# Redesigning an antibody against a frog phospholipase A2

The starting design is an antibody Fv that sits across a largely hydrophobic patch of phospholipase A2 from Engystomops pustulosus.

Target: MVLEVLNRRVSDFNFYGCQCGFGFGRQIVDGIDRCCYELRCCMTPFRTDKCRPQEVSFYYTYRNGTITCDDEDKSGCARKSCECAREAVLCFMGQNFSNLNAKYFFLALCDRGRLPC

Starting design: VH: EVQLQESGPSLVKPSQTLSLTCSVTGDTEYVFFWSWIRKFPGNKLEYMGYIDFYGGTKYHPSLKSRISITRDTSKNQHYLQLSSVTTEDTATYYCANVAEGYWGEGTLVTVSA VL: DIVLTQSPATLSVTPGDSVSLSCRASQSVSKFLHWYQQKSHESPRLLIKYSSTLHSGIPSRFSGSGSGTDFTLSINSVETEDFGMYFCQQLLDYITTFGGGTKLEIK

Co-folded model of the target and the binder:
């Protein structure tokens, strides 16, 4: 989804701001970072030992600028994960990617702790 | 507070593989990058590369064909392997986190016949 | 490929003197420059983070300034324990680089 829609690898976000990647830090440094925060908060309520939203595979269709989640079980792990990912990608599309902020976490600029949802 | 300690052989023969271990203790919850740095005779420092929390690595271009950095999170250990060493690889080797300023004590490795 | 040039290579002073050490980058590194002290047979000790922020536990006689390409480490009233090597390090690249060092020695 991220590569196809944004022409970016997931790894381009691993150290972005404070909320992407690990999600450790109490800051939101820009719009991309806010999108990452919202993604984490979307996925947290349904994460269980049997549902790992960051690892689950899901089916989606990208056509005419529209992302459709195709998993039939609307309450299942794959469907919920796809819906969170879709919202995050749509959020990213409206934001400018900052190459400086892409290494914000690597530079140890984030305050310790985690921003609560 | 984080403590780092390098360990491994102090003498390596040319063409062999240099293998070092970094043992990490203390408050490691917020340490997400582990680096290897070496200091040559003459006080020149070279950043060799790092491994991150995801297991991703990035290496100095001049070492890319010979270096491997790996980890064992269950032991809080990180490893450096440098293959095909020559006498030019003689240096003091440090494990570190450069963003937070944590450095190990360093270990001198001599490469000689 | 960011080269850091430190000057002077050696600085001879008497305890009590105030000194400044220079680090010049081949291209802008913004504020992303650290200063280290390294004494013989010791590991590097972080003094200054991000050009001007004093690291925890470092005496207030140390200070840093600059941004972009020109950076200065200042030591107000050098003490005998301050003699040794001083390095700058840029952190703008993921593979960071170090300066060649300045040796601070007793006159």
């Amino acid at each position: 989804m991220v590569l196809e829609v944004l022409n970016r690898r997931v790894s381009d976000f691993n150290f972005y701001g404070c909320q992407c990647g690990f999600g450790f830090g109490r800051q939101i440094v820009d719009g991309i970072d806010r999108c990452c925060y919202e993604l984490r908060c979307c996925m947290t309520p349904f994460r269980t030992d049997k549902c790992r939203p960051q690892e689950v595979s899901f089916y989606y269709t990208y056509r005419n600028g529209t992302i459709t989640c195709d998993d039939e079980d609307k309450s299942g792990c794959a469907r919920k994960s796809c819906e969170c990912a879709r919202e995050a990608v749509l959020c990213f599309m409206g934001q400018n990617f900052s190459n400086l902020n892409a290494k914000y976490f690597f530079l140890a600029l984030c305050d310790r702790g985690r921003l609560p949802c | 507070e984080v403590q780092l300690q390098e360990s491994g052989p102090s003498l390596v023969k040319p063409s062999q593989t240099l293998s070092l271990t970094c043992s990490v203790t203390g408050d490691t919850e917020y340490v997400f990058f582990w680096s290897w740095i070496r200091k040559f005779p003459g006080n020149k420092l070279e950043y060799m590369g790092y491994i991150d929390f995801y297991g991703g690595t990035k290496y100095h271009p001049s070492l890319k064909s010979r270096i491997s950095i790996t980890r064992d999170t269950s032991k809080n250990q990180h490893y450096l392997q440098l293959s095909s060493v020559t006498t030019e690889d003689t240096a003091t080797y440090y494990c570190a986190n450069v963003a937070e300023g944590y450095w190990g004590e360093g270990t001198l490795v001599t490469v000689s016949a | 490929d960011i080269v850091l040039t430190q000057s002077p290579a050696t600085l001879s002073v008497t305890p009590g003197d105030s000194v400044s050490l220079s680090c010049r980058a081949s291209q802008s590194v913004s504020k992303f420059l650290h200063w280290y002290q390294q004494k013989s047979h010791e590991s590097p000790r972080l003094l200054i983070k991000y050009s001007s922020t004093l690291h925890s536990g470092i005496p207030s006689r140390f200070s840093g300034s600059g941004s972009g390409t020109d950076f200065t480490l200042s030591i107000n009233s050098v003490e005998t324990e301050d003699f040794g090597m001083y390095f700058c390090q840029q952190l703008l690249d993921y593979i960071t680089t170090f300066g060649g060092g300045t040796k601070l020695e007793i006159k």

Binder residues carry VH or VL and are numbered sequentially along each chain; unprefixed residues belong to the target. Aromatic side chains in CDR-H1 and CDR-H2 meet F15, F22, F24, F105 and F106, while VH D27 forms a salt bridge with R112. The VL loops cover L100, K103, F106, L107 and L109.

Structures and outcomes alike are computed rather than measured, with each effect inferred by comparing predicted interfaces.

## VH F32I and VL D93Q

Problem: What does VH F32I do alongside VL D93Q?

Solution: Computed binding holds level, so the starting design remains the working design. Isoleucine keeps F105 but trades F22 and F24 for F15 and F106, while VH F33 loses F15 and F105. VL position 93 stays marginal. Contacts seem mostly redistributed.

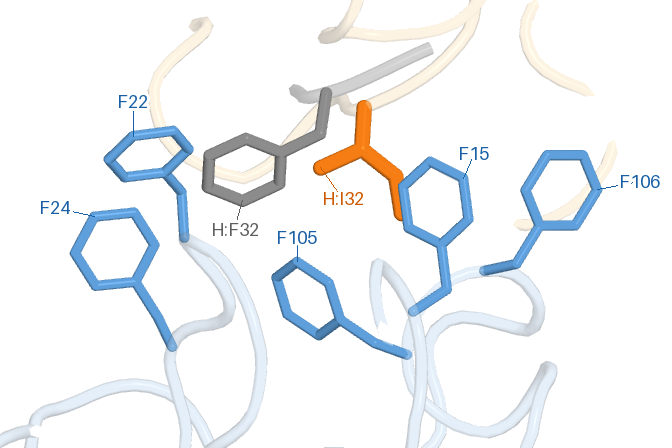
VH F32I near F15, F22, F24, F105 and F106, with the old side chain gray, the new orange and target residues blue. Only one of the repeated predictions is pictured each time, with dashes for its possible hydrogen bonds; the discussion ignores those that don't recur across predictions.

## VH Y54W

Problem: Does the larger ring of VH Y54W suit CDR-H2?

Solution: It is expected to reduce affinity. Tyrosine rests against N14 and F22 and hydrogen-bonds to the F22 backbone. Tryptophan may be too bulky, but the variant cannot be placed reliably.

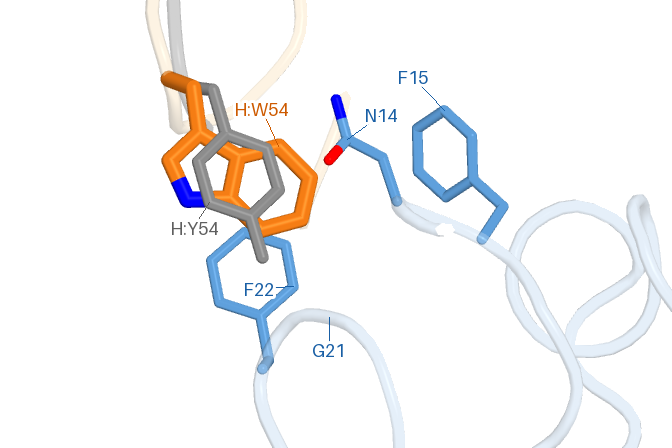
VH Y54W near N14, F15, G21 and F22.

## VH Y50E/F53Y

Problem: How does the more polar VH Y50E/F53Y fare?

Solution: Computed binding goes down. The original rings touch F106 and F22, respectively. A charge beside F106 could be costly, though the new geometry is uncertain and either substitution could be responsible.

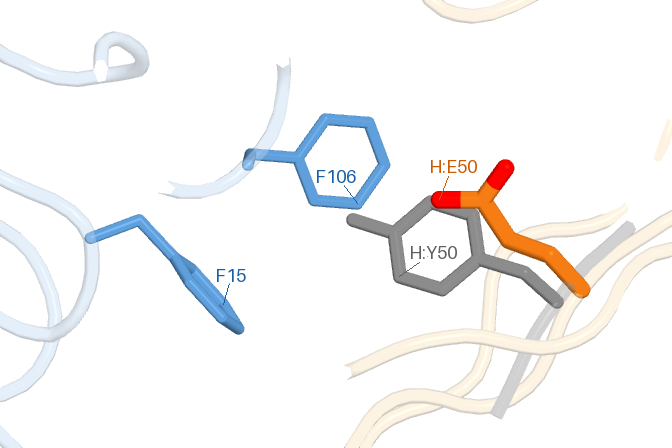
VH Y50E near F15 and F106.

## VL Y94I

Problem: What happens when VL Y94I replaces a ring with a branched chain?

Solution: The substitution is computed to be unfavorable. Tyrosine lies against K103 and F106, which isoleucine may be too short to span. No dependable model of the complex confirms this.

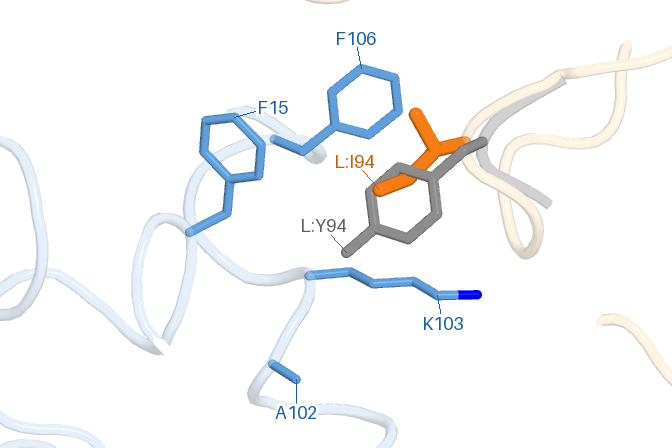
VL Y94I near F15, A102, K103 and F106.

## VH Y50D and VL Y94W

Problem: What comes of pairing VH Y50D with VL Y94W?

Solution: Predicted affinity is about unchanged, and neither is kept. Both tyrosines lean on F106, whereas aspartate only grazes it and tryptophan only grazes K103. The salt bridge to R112 also disappears. The contacts do not explain why this is tolerated.

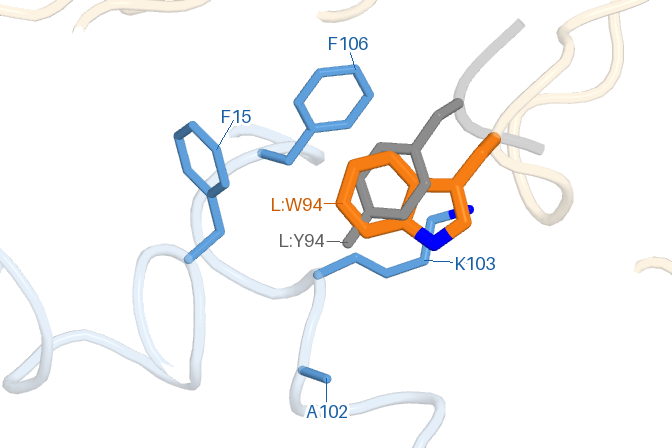
VL Y94W near F15, A102, K103 and F106.

## VH Y54F/E100Y

Problem: VH Y54F/E100Y removes a hydroxyl and swaps a charge for a ring. What follows?

Solution: The pair is expected to enhance affinity and enters the working design. VH F54 gives up the hydrogen bond to F22 but adds G21 to its contacts. In CDR-H3, VH Y100 settles against A108, which glutamate hardly reaches. Added nonpolar contact may explain the gain.

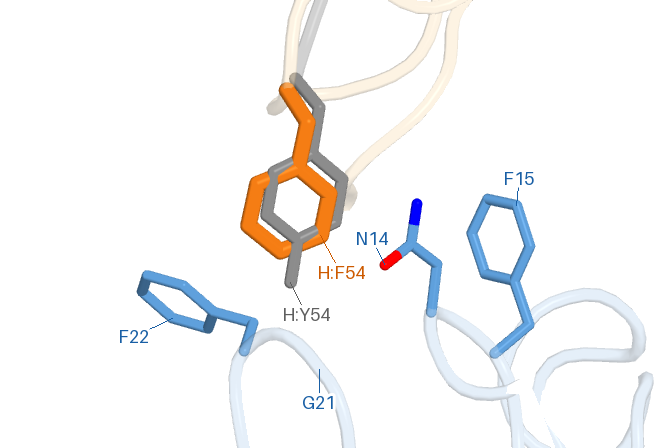
VH Y54F near N14, F15, G21 and F22.

## VH F54Y/Y100I

Problem: How does VH F54Y/Y100I compare with the new working design?

Solution: Computed binding drops. The working design has VH F54 against N14, G21 and F22, and VH Y100 against A108. Isoleucine may cover A108 less well, but the variant's placement is too uncertain to tell.

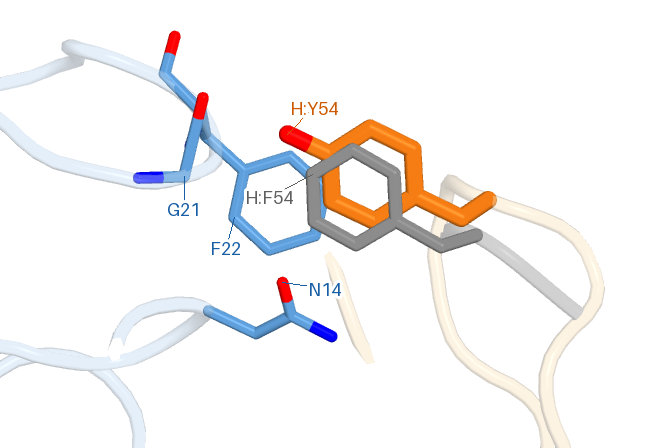
VH F54Y near N14, G21 and F22.

## VH F32Y and VL Y50L

Problem: What is the effect of VH F32Y with VL Y50L?

Solution: The combination is computed to be unfavorable. Leucine cannot reproduce the hydrogen bond from VL Y50 to the L107 backbone, and VH Y32 would bring a hydroxyl among F22, F24 and F105. Either might hurt; no trustworthy pose emerges.

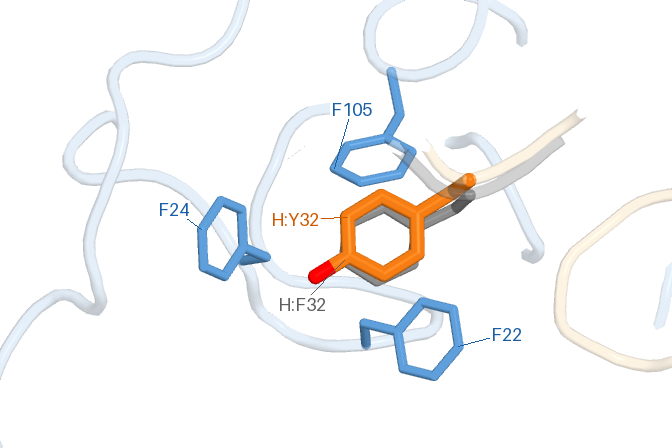
VH F32Y near F22, F24 and F105.

## VL L92Y

Problem: Does adding a ring through VL L92Y matter?

Solution: Computed binding stays about the same, and leucine remains. Both residues hydrogen-bond to K103 through their own backbone, which probably makes the side chain less important.

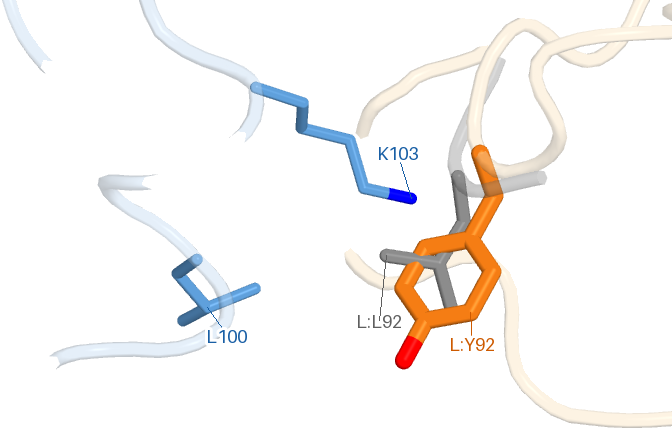
VL L92Y near L100 and K103.

## VH F32P

Problem: How does CDR-H1 respond to VH F32P?

Solution: Computed binding goes up, and proline joins the working design. It keeps F105 and exchanges F22 and F24 for F15, which VH F54 now also reaches. Isoleucine reaches F15 without a gain in its earlier pairing, so proline's restraint on the backbone may be what helps.

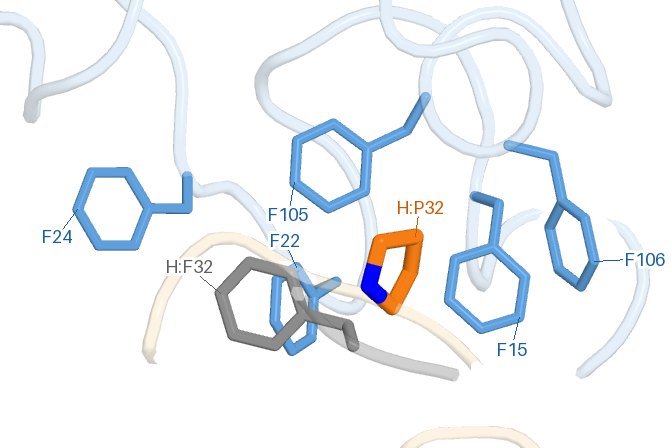
VH F32P near F15, F22, F24, F105 and F106.

## VL S30R/T96V

Problem: What does VL S30R/T96V do at two positions lacking stable target contact?

Solution: It is computed to be favorable, and both substitutions are kept. Arginine reaches L100, plausibly with its hydrocarbon stem, while valine stays off the target. VL F32 gains L109 and VL L91 gains L107, suggesting a snugger fit over the leucines.

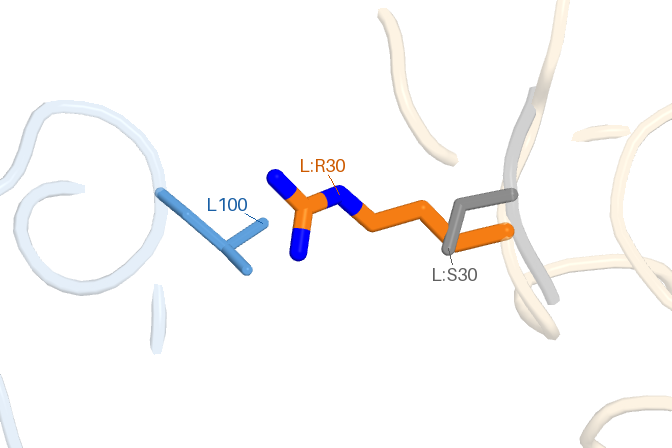
VL S30R near L100.

## VH Y100E and VL F32L

Problem: What if the reversion VH Y100E accompanies VL F32L?

Solution: The pair is expected to reduce affinity sharply. Glutamate still meets A108, but leucine holds only L107, losing L100 and L109. Hydrogen bonds from VH Y30 to R112 and VL Y50 to A108 also vanish. Both substitutions may contribute.

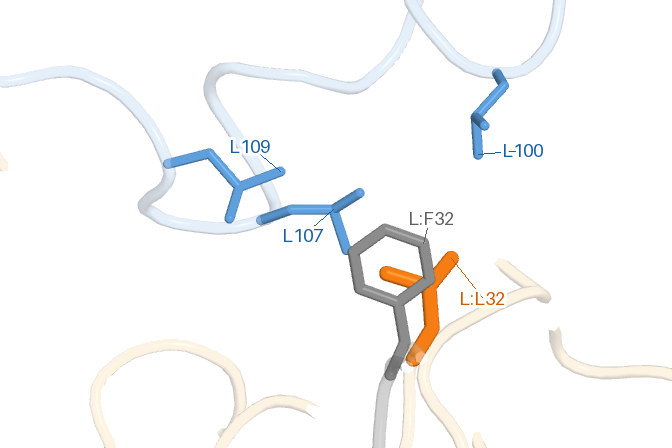
VL F32L near L100, L107 and L109.

## VH D27N/V31L

Problem: Do the conservative substitutions VH D27N/V31L shift anything?

Solution: Computed binding rises, and both are carried forward. VH D27 by now has no lasting target contact, nor does asparagine, and VH position 31 only brushes F22 either way. The effect seems indirect: VH F33 regains F15 and F105, although VH P32 loses F105 and VH A99 loses L107.

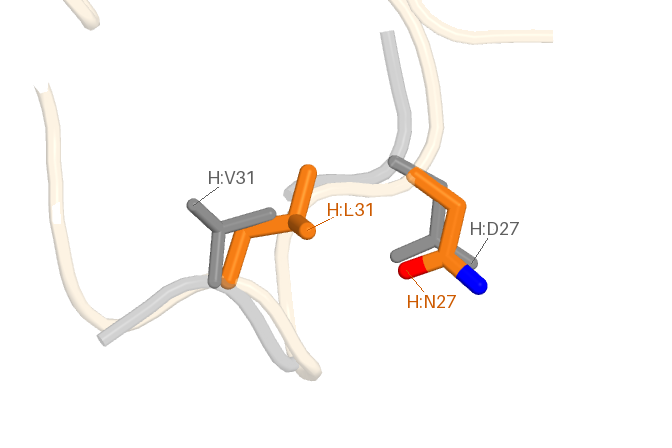
VH D27N/V31L, with no target residue close enough to draw.

## VH F33Y and VL F32Y

Problem: VH F33Y and VL F32Y each add a hydroxyl. With what result?

Solution: Together they are computed to be unfavorable. VL Y32 keeps the same leucine contacts. VH Y33 gains a hydrogen bond to the F106 backbone but leaves F15 and F105, apparently a poor trade.

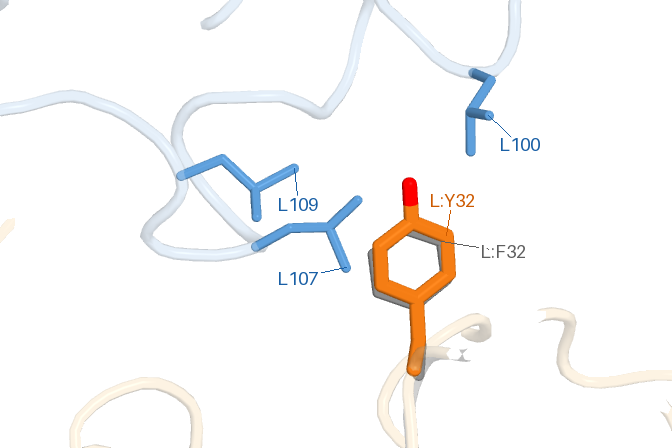
VL F32Y near L100, L107 and L109.

## VH F33L

Problem: How does leucine compare with phenylalanine in VH F33L?

Solution: It is expected to reduce affinity. Leucine retains F106 but loses F15 and F105, even as VH P32 picks up F105 and F106. This lone substitution suggests that the ring matters for bridging the aromatic cluster.

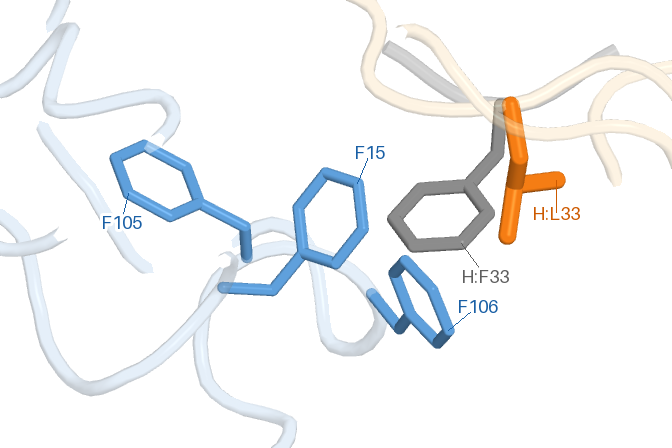
VH F33L near F15, F105 and F106.

## VL F32L/Y50M

Problem: What do the flexible side chains of VL F32L/Y50M bring?

Solution: Computed binding goes down. Leucine again loses L100 and L109. Methionine touches L107 and L109 but lacks tyrosine's hydrogen bonds to the L107 and A108 backbone. Hydrophobicity alone seems insufficient here.

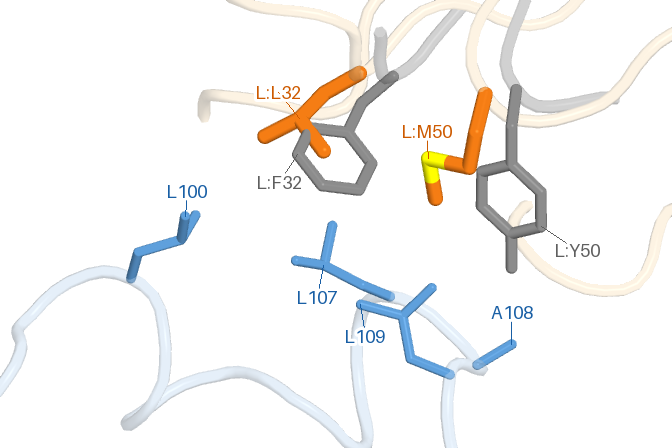
VL F32L/Y50M near L100, L107, A108 and L109.

## VH Y30G and VL F32V

Problem: How do the smaller residues of VH Y30G and VL F32V perform?

Solution: They are computed to be strongly unfavorable. Glycine gives up tyrosine's close contact with F24 and R112 and its hydrogen bond to R112, while valine only skims L107. New backbone hydrogen bonds from VH N27 and VH E29 to R112 apparently cannot compensate.

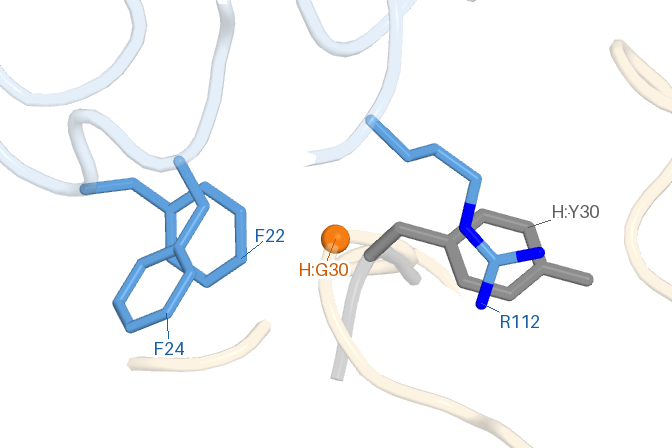
VH Y30G near F22, F24 and R112.

## VH F54Y

Problem: What does VH F54Y do by itself?

Solution: Predicted affinity is essentially unchanged, so phenylalanine stays. Tyrosine recovers the hydrogen bond to the F22 backbone but loses close packing with G21 and F22. The even trade hints that VH position 100 drives the earlier paired results, though the surrounding design has since changed.

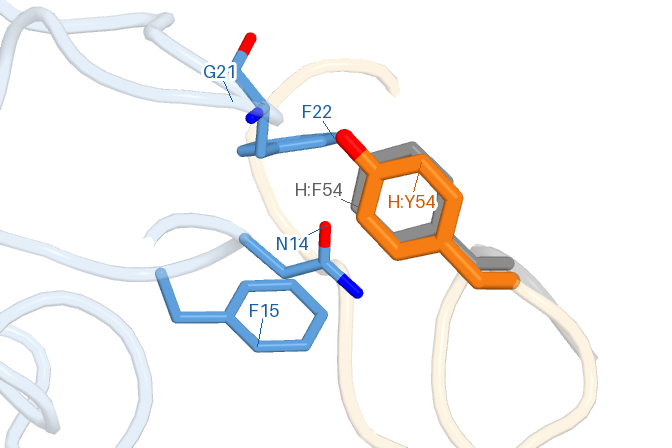
VH F54Y near N14, F15, G21 and F22.

## The final design

The best design carries VH D27N/V31L/F32P/Y54F/E100Y and VL S30R/T96V. Its computed binding is far better than the starting design's, and its interface is predicted with confidence.

Final design: VH: EVQLQESGPSLVKPSQTLSLTCSVTGNTEYLPFWSWIRKFPGNKLEYMGYIDFFGGTKYHPSLKSRISITRDTSKNQHYLQLSSVTTEDTATYYCANVAYGYWGEGTLVTVSA VL: DIVLTQSPATLSVTPGDSVSLSCRASQSVRKFLHWYQQKSHESPRLLIKYSSTLHSGIPSRFSGSGSGTDFTLSINSVETEDFGMYFCQQLLDYIVTFGGGTKLEIK

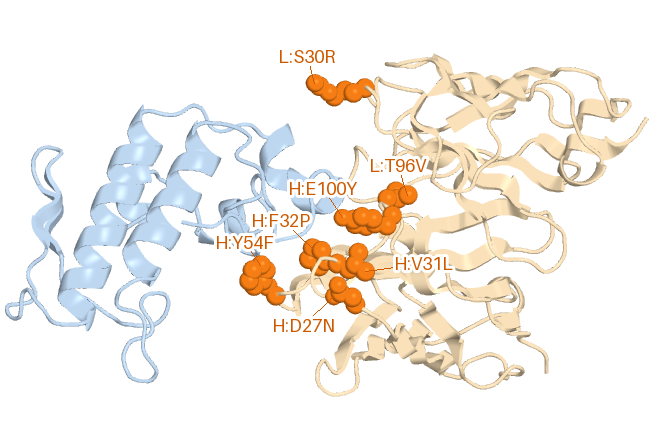
The final complex, with the target pale blue, the binder pale orange and side chains that differ from the start as orange spheres.

## What this target wants

The predictions favor aromatic rings over the target's hydrophobic surface: VH F33 among F15, F105 and F106, and VL F32 across L100, L107 and L109. They favor tyrosine where a hydroxyl finds a partner without sacrificing packing, as with VH Y30 at R112 and VL Y50 at the L107 and A108 backbone.

Around that core, they favor proline at VH 32, phenylalanine or tyrosine at VH 54, and probably tyrosine at VH 100 and a ring at VL 94. VH D27N/V31L and VL S30R/T96V are supported only as pairs.

The changes to avoid, by these predictions, are tryptophan at VH 54 and smaller aliphatic replacements for the core rings. Every variant that shrinks VL F32 loses computed binding, although each carries a second substitution. An extra hydrogen bond is no assurance of a gain when it costs hydrophobic contact.